The starting design is a 73-residue helical minibinder directed at a DUF1045 domain-containing protein from Hyphomonadaceae. All structures and binding outcomes described here come from computation, and none has been measured.

Target sequence: MTTSPRYAIYYAPSDETLLWKTGSEWLGRDAYSGNRVERREFPGTKDEDIDRLTSSASHYGFHATMKAPFVLKEGSTEDQLLKYLKSFSRKQSSFEAKLSVRPLGQFLALRLVSGVEQMRLLHEDCVKKFDKFRAPLTMEDIDRRRKANLSPDQDARMLEWGYPYIFDDFRWHMTLSNRILSDSTRDKVLGQLQDLFKDVVCEPIRIDGIAVYRQVDRNAPFNIIGRAAFPALVDQPS

Starting binder sequence: SDQIFKNLIYYFNDGYDEEEINIALDKIFALARKIPPKRLAEIIAEIYPELDPELQKILIELAELIAEDLRRQ

In silico complex, binder last:
């Protein structure tokens, strides 16, 4: 398979936030720098065991998907994408969201407790307004995804937007683990992660920007190549 | 059915991203519970040699967990 670079529009906290530091330390990798991060001591769990639990999520870096990875359309450039990231972000408003650590199927993730509607609207804007940069899917891409037994609506979204699990099927999350098939192991790790993120999730966080992540080829990790902040709401007319 | 299950396993083996894999796994569990255990074992034996080693290991673990789950019912 051809190994063209891929780009994604992800939510990433600012690198100064406790959310970013905690998530990146757990994953053992900082997607802003691309560097390994030394983990806090995690009682009862060896570093190599955490590496095994987090290898896929670490490959992506700490993030929440807003628009899934895509190949750039012929004639579009990375610089154009980054310039658009800035102009897109200036038109957005920051908002608060409350998170909790919960299962998502067999994965463990940070998931929304509040801010759901605002996040849905941001996701829709990201999918639609960045789509001018997306290359069309190949027939091979389409055939592969159809093996997942897509619904008619999911198939139509794939053909129009390049990815089937968007809009009504969008599940916002920040991935914390690989698949954990054992229920007992997953429950144990869940409890440990809830303790780890306790100080992060006790208050709402501010969704105040998005980032472009780049994977230079199919085997490479994703790294942040640019982040743009949303304007703060400084006027309170009520 | 049998062919939908096989297609999902091959999709899982070709996995595109974590959300796609997670959704496919949920579908695989749901279908596996509807397939008689003897027939499920036959399907697994048929497709197993075609899968990469990591998915082979996961498929065996999946089959064991499904079998345990069925015994609890």
């Amino acid at each position: 398979m051809t190994t063209s670079p891929r780009y994604a529009i992800y939510y990433a906290p600012s690198d100064e936030t406790l959310l970013w530091k905690t998530g990146s330390e757990w994953l053992g990798r900082d997607a802003y720098s691309g560097n390994r991060v030394e983990r806090r001591e995690f009682p009862g769990t060896k570093d190599e065991d955490i590496d095994r639990l987090t290898s896929s999520a670490s490959h992506y870096g700490f993030h929440a998907t807003m628009k899934a990875p895509f190949v750039l359309k012929e004639g579009s450039t990375e610089d154009q994408l980054l310039k658009y990231l800035k102009s897109f972000s200036r038109k957005q408003s920051s908002f608060e969201a409350k998170l909790s650590v919960r299962p998502l199927g067999q994965f463990l993730a940070l998931r929304l407790v509040s801010g759901v509607e605002q996040m849905r609207l941001l996701h829709e804007d990201c999918v639609k307004k960045f789509d001018k940069f997306r290359a069309p899917l190949t027939m091979e891409d389409i055939d592969r995804r159809r093996k997942a037994n897509l619904s008619p609506d999911q198939d139509a979204r794939m053909l129009e937007w390049g990815y089937p699990y968007i809009f009504d099927d969008f599940r916002w999350h920040m991935t914390l683990s690989n698949r954990i098939l054992s229920d007992s192991t997953r429950d144990k790790v869940l409890g440990q992660l809830q303790d780890l993120f306790k100080d992060v999730v006790c208050e709402p966080i501010r969704i105040d920007g998005i980032a472009v992540y780049r994977q230079v080829d199919r085997n490479a990790p994703f790294n942040i190549i640019g982040r743009a902040a949303f304007p703060a709401l400084v006027d309170q007319p009520s | 059915s049998d062919q939908i299950f096989k297609n999902l396993i091959y999709y899982f083996n070709d996995g595109y991203d974590e959300e796609e894999i997670n959704i496919a796994l949920d579908k695989i569990f749901a279908l596996a519970r509807k397939i008689p255990p003897k027939r499920l074992a036959e399907i697994i034996a048929e497709i197993y040699p075609e899968l990469d080693p990591e998915l082979q290991k996961i498929l065996i673990e999946l089959a064991e967990l499904i079998a345990e789950d069925l015994r609890r019912q």

The binder's first helix lies along target residues Arg144 to Asn149, with binder Tyr11 at the center of the contact. A loop carrying Tyr16 leads into the second helix, where binder Glu19 and Glu20 form salt bridges with target Arg171 and Arg145. The fourth helix reaches target Leu181. Each design below is made from the current lead, initially this starting design, and compared with it.

## Design 1: positions 8 and 65

Glutamate in place of Leu8, with methionine in place of Leu65, is likely detrimental to binding. In the current lead these leucines rest against target Ala148 and Leu181, respectively. The variant cannot be placed reliably on the target. A charge beside alanine's methyl group may be unwelcome, but the swaps cannot be judged separately.

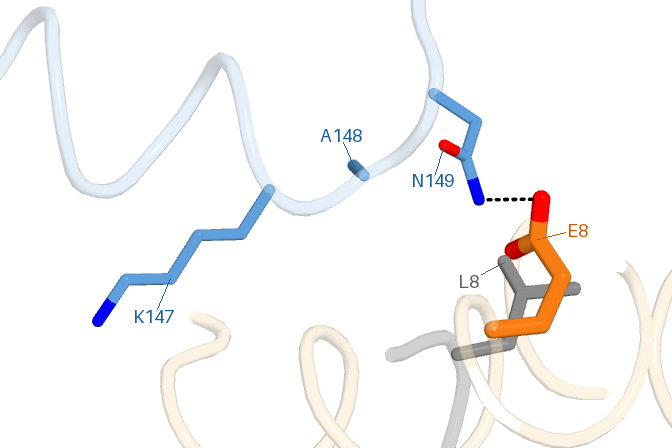
Glutamate in place of Leu8 near target Lys147, Ala148 and Asn149, with the old side chain gray, the new one orange and target residues blue. Here and below, any dashes link polar atoms that lie close in one sampled model; the discussion ignores those that don't recur across predictions.

## Design 2: positions 18 and 19

Phenylalanine in place of Glu18 and threonine in place of Glu19 are predicted to make a much poorer binder. Glu18 lies against target Tyr60, and Glu19 pairs with target Arg171. No dependable bound structure emerges. Threonine cannot keep the salt bridge, and phenylalanine brings a bulky ring to a polar position; either could contribute.

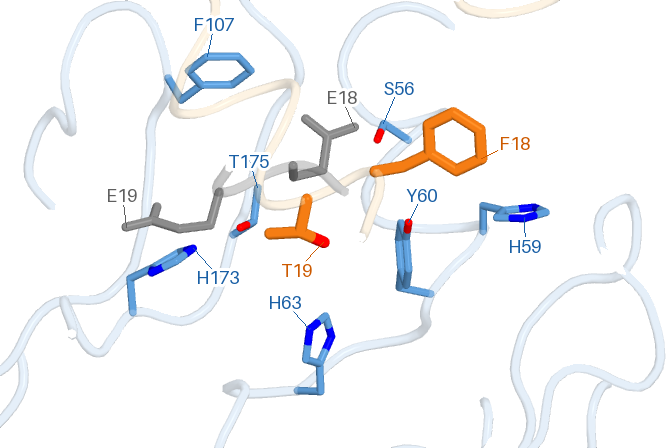
Phenylalanine in place of Glu18 and threonine in place of Glu19, near target Tyr60, His63, His173 and Thr175.

## Design 3: position 25

With phenylalanine in place of Leu25, the modelled interaction loses strength. The leucine, in the second helix, contacts target Gln106 and Arg179. The ring's position is uncertain because the variant does not settle convincingly on the target, so contacts cannot explain the loss.

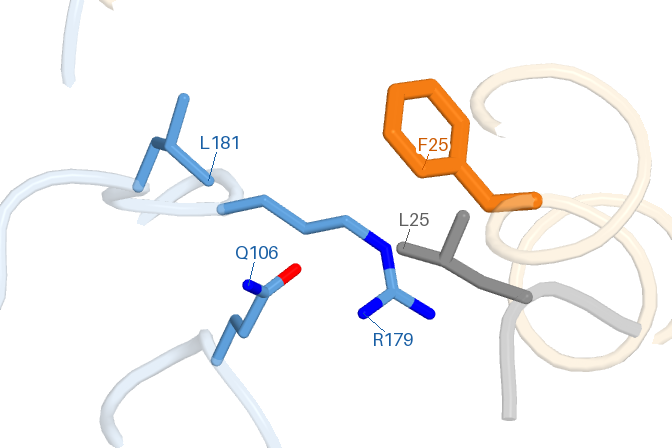
Phenylalanine in place of Leu25, near target Gln106, Arg179 and Leu181.

## Design 4: position 16

For glutamate in place of Tyr16, the predicted verdict is strongly favorable. The loop tyrosine only leans on target Arg144. Glutamate keeps that contact, adds a salt bridge to it, and hydrogen bonds through the backbone with target Arg6 and Tyr60. Elsewhere, binder Tyr11 gains a hydrogen bond to target Tyr165, while binder Asp14 loses its salt bridge to target Lys147.

A smaller, polar side chain probably suits this arginine-rich patch better than a ring, even with the like charge of target Asp141 nearby. This design becomes the current lead.

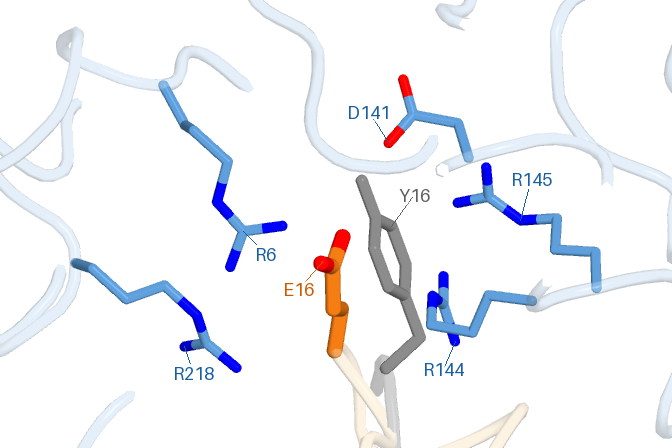
Glutamate in place of Tyr16, near target Arg6, Asp141, Arg144 and Arg218.

## Design 5: position 22

With glutamate in place of Asn22, computed binding holds steady. Both residues touch target Phe107, but a hydrogen bond to the backbone of target Leu104 gives way to a salt bridge with target Arg171. The exchange may be roughly even, and the swap is not kept.

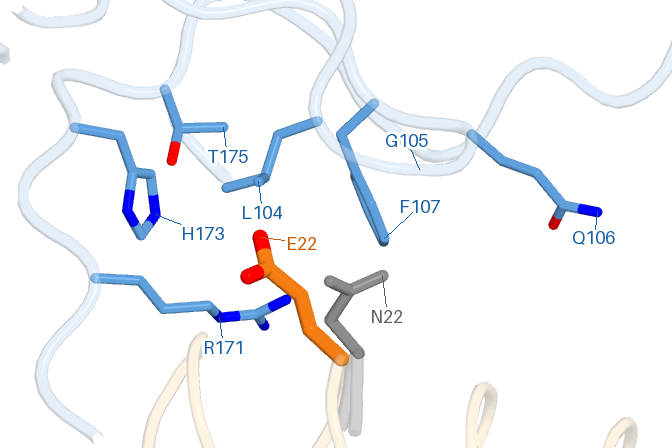
Glutamate in place of Asn22, near target Leu104, Phe107 and Arg171.

## Design 6: positions 11 and 18

Alanine in place of Tyr11, with arginine in place of Glu18, is likely very detrimental to binding. Tyr11 covers target Arg144, Arg145, Lys147 and Ala148, while Glu18 hydrogen bonds to target Thr175 and the Ala57 backbone. The variant has no trustworthy binding mode. Removing the ring and reversing a charge against a basic surface are both plausible causes.

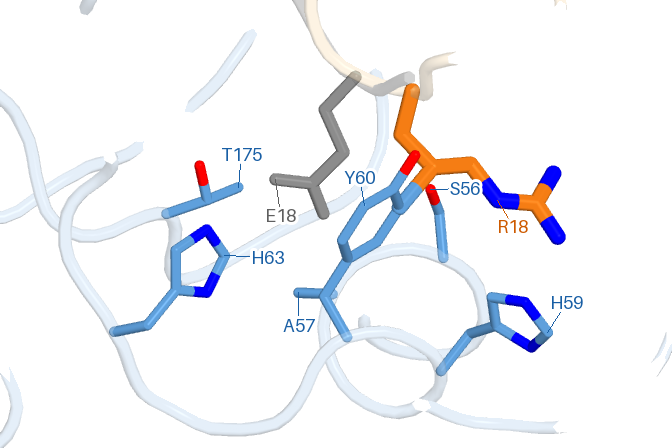
Arginine in place of Glu18, near target Ala57, Tyr60, His63 and Thr175.

## Design 7: position 61

Isoleucine in place of Glu61 is predicted to leave binding essentially unchanged. The glutamate, on the fourth helix, brushes target Leu181, whereas isoleucine makes no lasting contact. The position appears to contribute little, and the current lead stands.

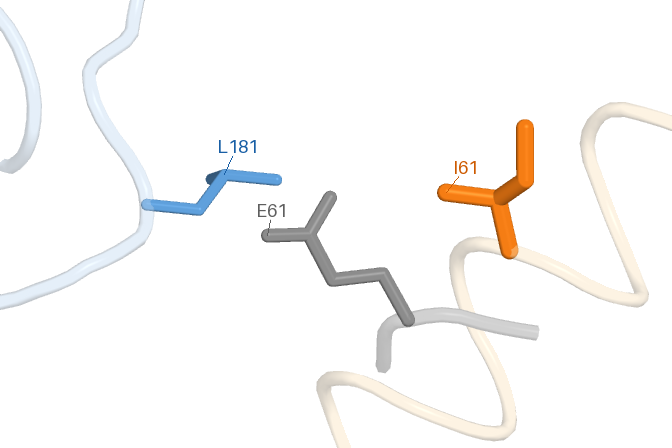
Isoleucine in place of Glu61, near target Leu181.

## Design 8: positions 16 and 26

With asparagine in place of Glu16 and glutamate in place of Asp26, the modelled interaction roughly keeps its strength. Asn16 hydrogen bonds to target Arg144 instead of forming a salt bridge, and the backbone bonds are lost. Asp26 only grazes the target, while the longer Glu26 pairs with target Arg171. A loss and a gain may cancel, or a small polar residue may suffice at position 16. Neither swap is kept.

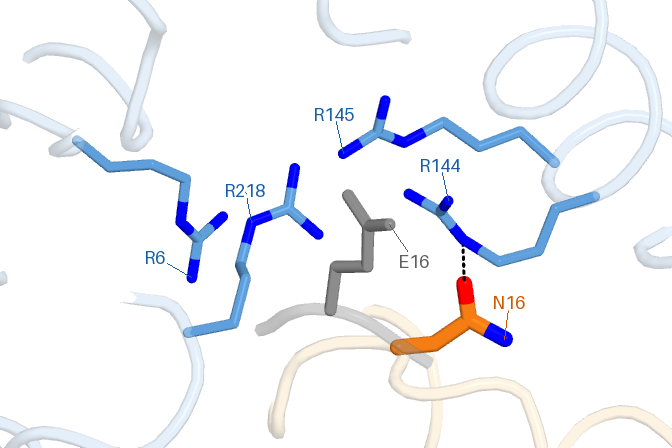
Asparagine in place of Glu16, near target Arg6, Arg144, Arg145 and Arg218.

## Design 9: position 25

For phenylalanine in place of Leu25, the predicted verdict is favorable. The ring touches the same target residues as leucine does in the current lead: Gln106, Arg179 and Leu181. It may cover them more fully, though the contacts alone do not explain the gain.

Design 3 carries the same swap and fares worse, yet differs only in having Tyr16. The benefit therefore seems to depend on the loop, perhaps through how it seats the binder. Phe25 joins the current lead.

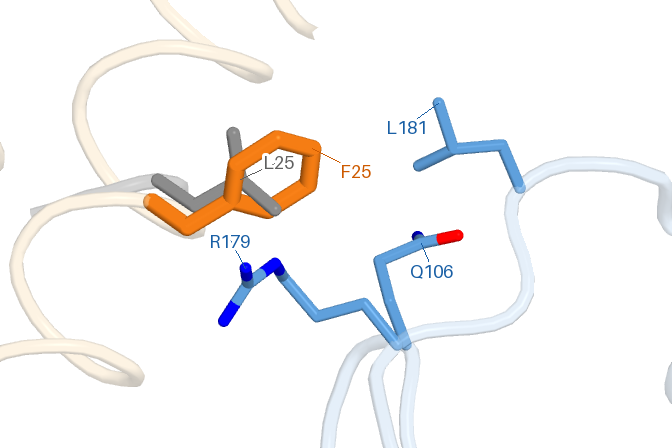
Phenylalanine in place of Leu25, beside target Gln106, Arg179 and Leu181.

## Design 10: positions 26 and 65

With glutamate in place of Asp26 and histidine in place of Leu65, computed binding rises. In this lead Asp26 already pairs with target Arg171; glutamate keeps that bridge and also reaches target Gly105. His65 rests on target Leu181, as leucine does. The extra reach may help, but neither swap is tested alone. Both are carried forward.

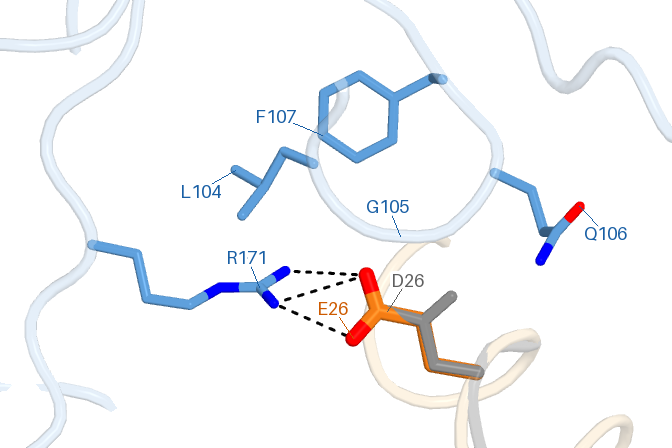
Glutamate in place of Asp26, near target Gly105, Gln106 and Arg171.

## Design 11: positions 15 and 22

Alanine in place of Gly15, with glutamate in place of Asn22, is likely beneficial for binding. Like glycine, the loop alanine scarcely meets the target. Glu22 keeps the contact with target Phe107 and adds hydrogen bonds to target His173 and Thr175. Binder Phe25 also gains contact with target Phe107.

Glu22 alone is neutral in design 5, where it pairs with target Arg171. Its new partners may matter, as may a stiffer loop or the swaps adopted since. The pair enters the current lead.

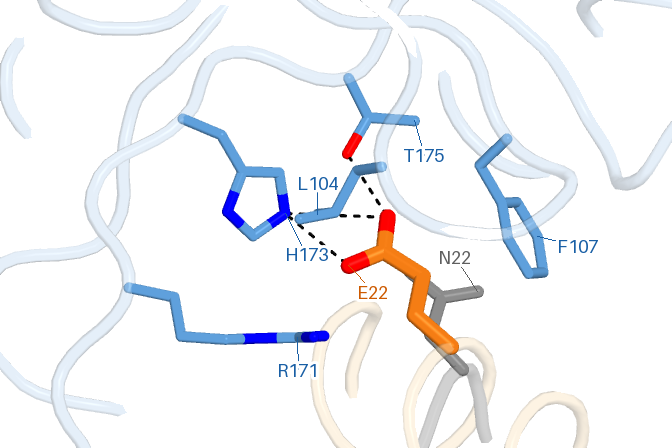
Glutamate in place of Asn22, near target Phe107, His173 and Thr175.

## Design 12: positions 12 and 58

Tyrosine in place of Phe12 and threonine in place of Ile58 are predicted to leave binding about the same. Either ring at position 12 only skims target Arg179. Thr58 keeps isoleucine's contact with that arginine and adds a hydrogen bond, which may merely replace one to water. Neither swap is adopted.

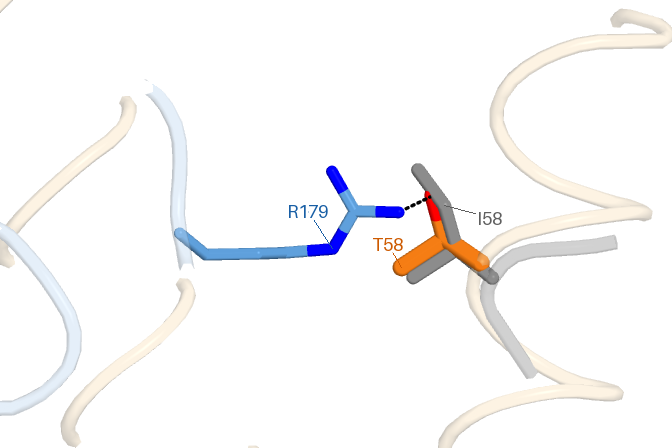
Threonine in place of Ile58, near target Arg179.

## Design 13: position 18

With glutamine in place of Glu18, the modelled interaction keeps its strength. Both residues lie against target Tyr60 and Thr175, but hydrogen bonds shift from target His63 and Thr175 to Ser56 and the Ala57 backbone. The negative charge thus seems dispensable when size and polarity are preserved. The lead retains Glu18.

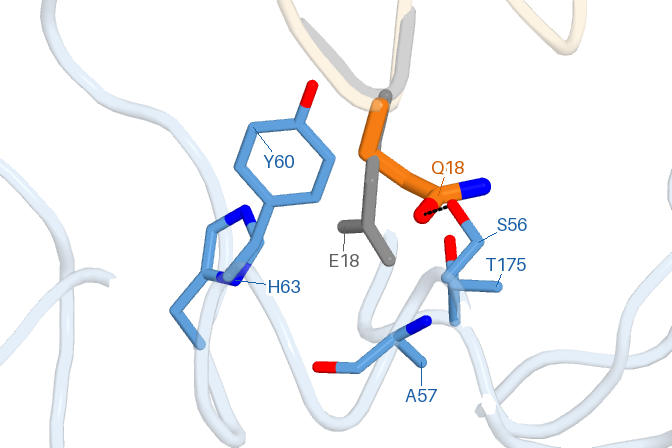
Glutamine in place of Glu18, near target Ser56, Ala57, Tyr60, His63 and Thr175.

## Design 14: position 21

For glutamate in place of Ile21, the predicted verdict is neutral. Nonpolar contact with target Phe107 is traded for a hydrogen bond to target Ser56, apparently at similar value. Ile21 stays.

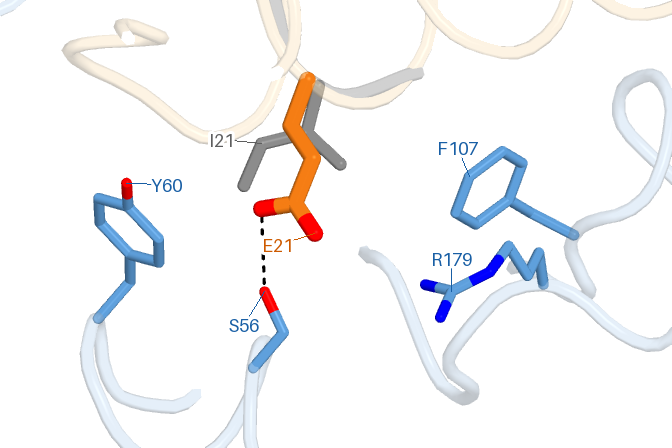
Glutamate in place of Ile21, near target Ser56 and Phe107.

## Design 15: positions 18 and 58

With glutamine in place of Glu18 and threonine in place of Ile58, computed binding stays level. Gln18 again turns its hydrogen bonds toward target Ser56 and Ala57, and Thr58 again bonds to target Arg179. Combining them brings no evident advantage, and the current lead remains.

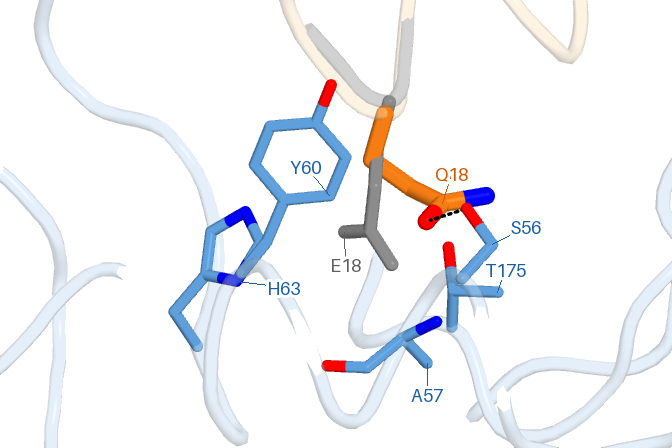
Glutamine in place of Glu18, beside target Ser56, Ala57, Tyr60 and Thr175.

## Design 16: positions 18 and 21

Glutamine in place of Glu18, with glutamate in place of Ile21, is likely neutral for binding. Glu21 leaves target Phe107 and bonds to target Ser56. Gln18 sits against target Ala57, Tyr60, His63 and Thr175 without glutamate's hydrogen bonds, suggesting that fit matters more here than any particular bond. Neither swap is kept.

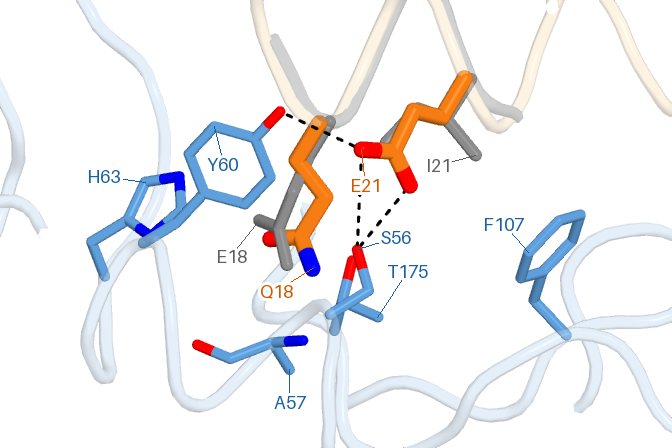
Glutamine in place of Glu18 and glutamate in place of Ile21, near target Ser56, Tyr60, His63 and Phe107.

## Design 17: positions 18 and 19

Alanine in place of Glu18 and isoleucine in place of Glu19 are predicted to give a much weaker binder. Ala18 touches target Phe107 but loses target Tyr60, His63 and Thr175. Ile19 lies against target Tyr165, Arg171 and His173 but cannot form the salt bridge to Arg171. Binder Tyr11 also loses its hydrogen bond to target Tyr165. Nonpolar contact seems a poor substitute here, although each swap's share is unknown. Both are discarded.

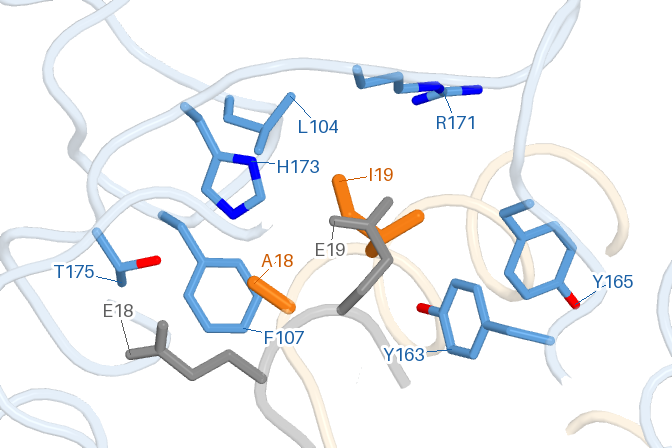
Alanine in place of Glu18 and isoleucine in place of Glu19, near target Phe107, Tyr165, Arg171 and Thr175.

## The final design

Design 11 is the best overall, with a confidently modelled interface and much stronger predicted binding than the start. It carries Ala15, Glu16, Glu22, Phe25, Glu26 and His65.

Final binder sequence: SDQIFKNLIYYFNDAEDEEEIEIAFEKIFALARKIPPKRLAEIIAEIYPELDPELQKILIELAEHIAEDLRRQ

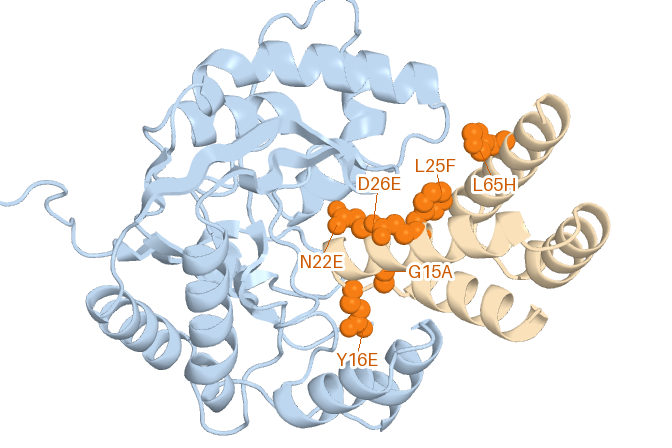
The final complex, with the target pale blue, the binder pale orange and side chains that differ from the start shown as orange spheres.

## What the target wants

The predictions favor an acidic loop and second helix facing the target's arginines. The clearest gain comes from glutamate at binder position 16, which pairs with target Arg144 and Arg218 in the final design. Binder Glu20 pairs with target Arg144 and Arg145, Glu19 and Glu26 with target Arg171, and Glu22 hydrogen bonds to target His173 and Thr175. Position 18 accepts glutamate or glutamine against target Tyr60 and Thr175.

Aromatic residues flank this polar center: binder Tyr11 on the target's Arg144 to Ala148 stretch and, with Glu16 present, binder Phe25 against target Gln106, Phe107, Arg179 and Leu181. Binder positions 12, 21, 58 and 61 tolerate the swaps tried without gaining from them.

The predictions disfavor tyrosine at position 16 and replacing both Glu18 and Glu19 with nonpolar or weakly polar residues. Alanine at 11 with arginine at 18, and glutamate at 8 with methionine at 65, are also best avoided, though the evidence applies only to the pairs.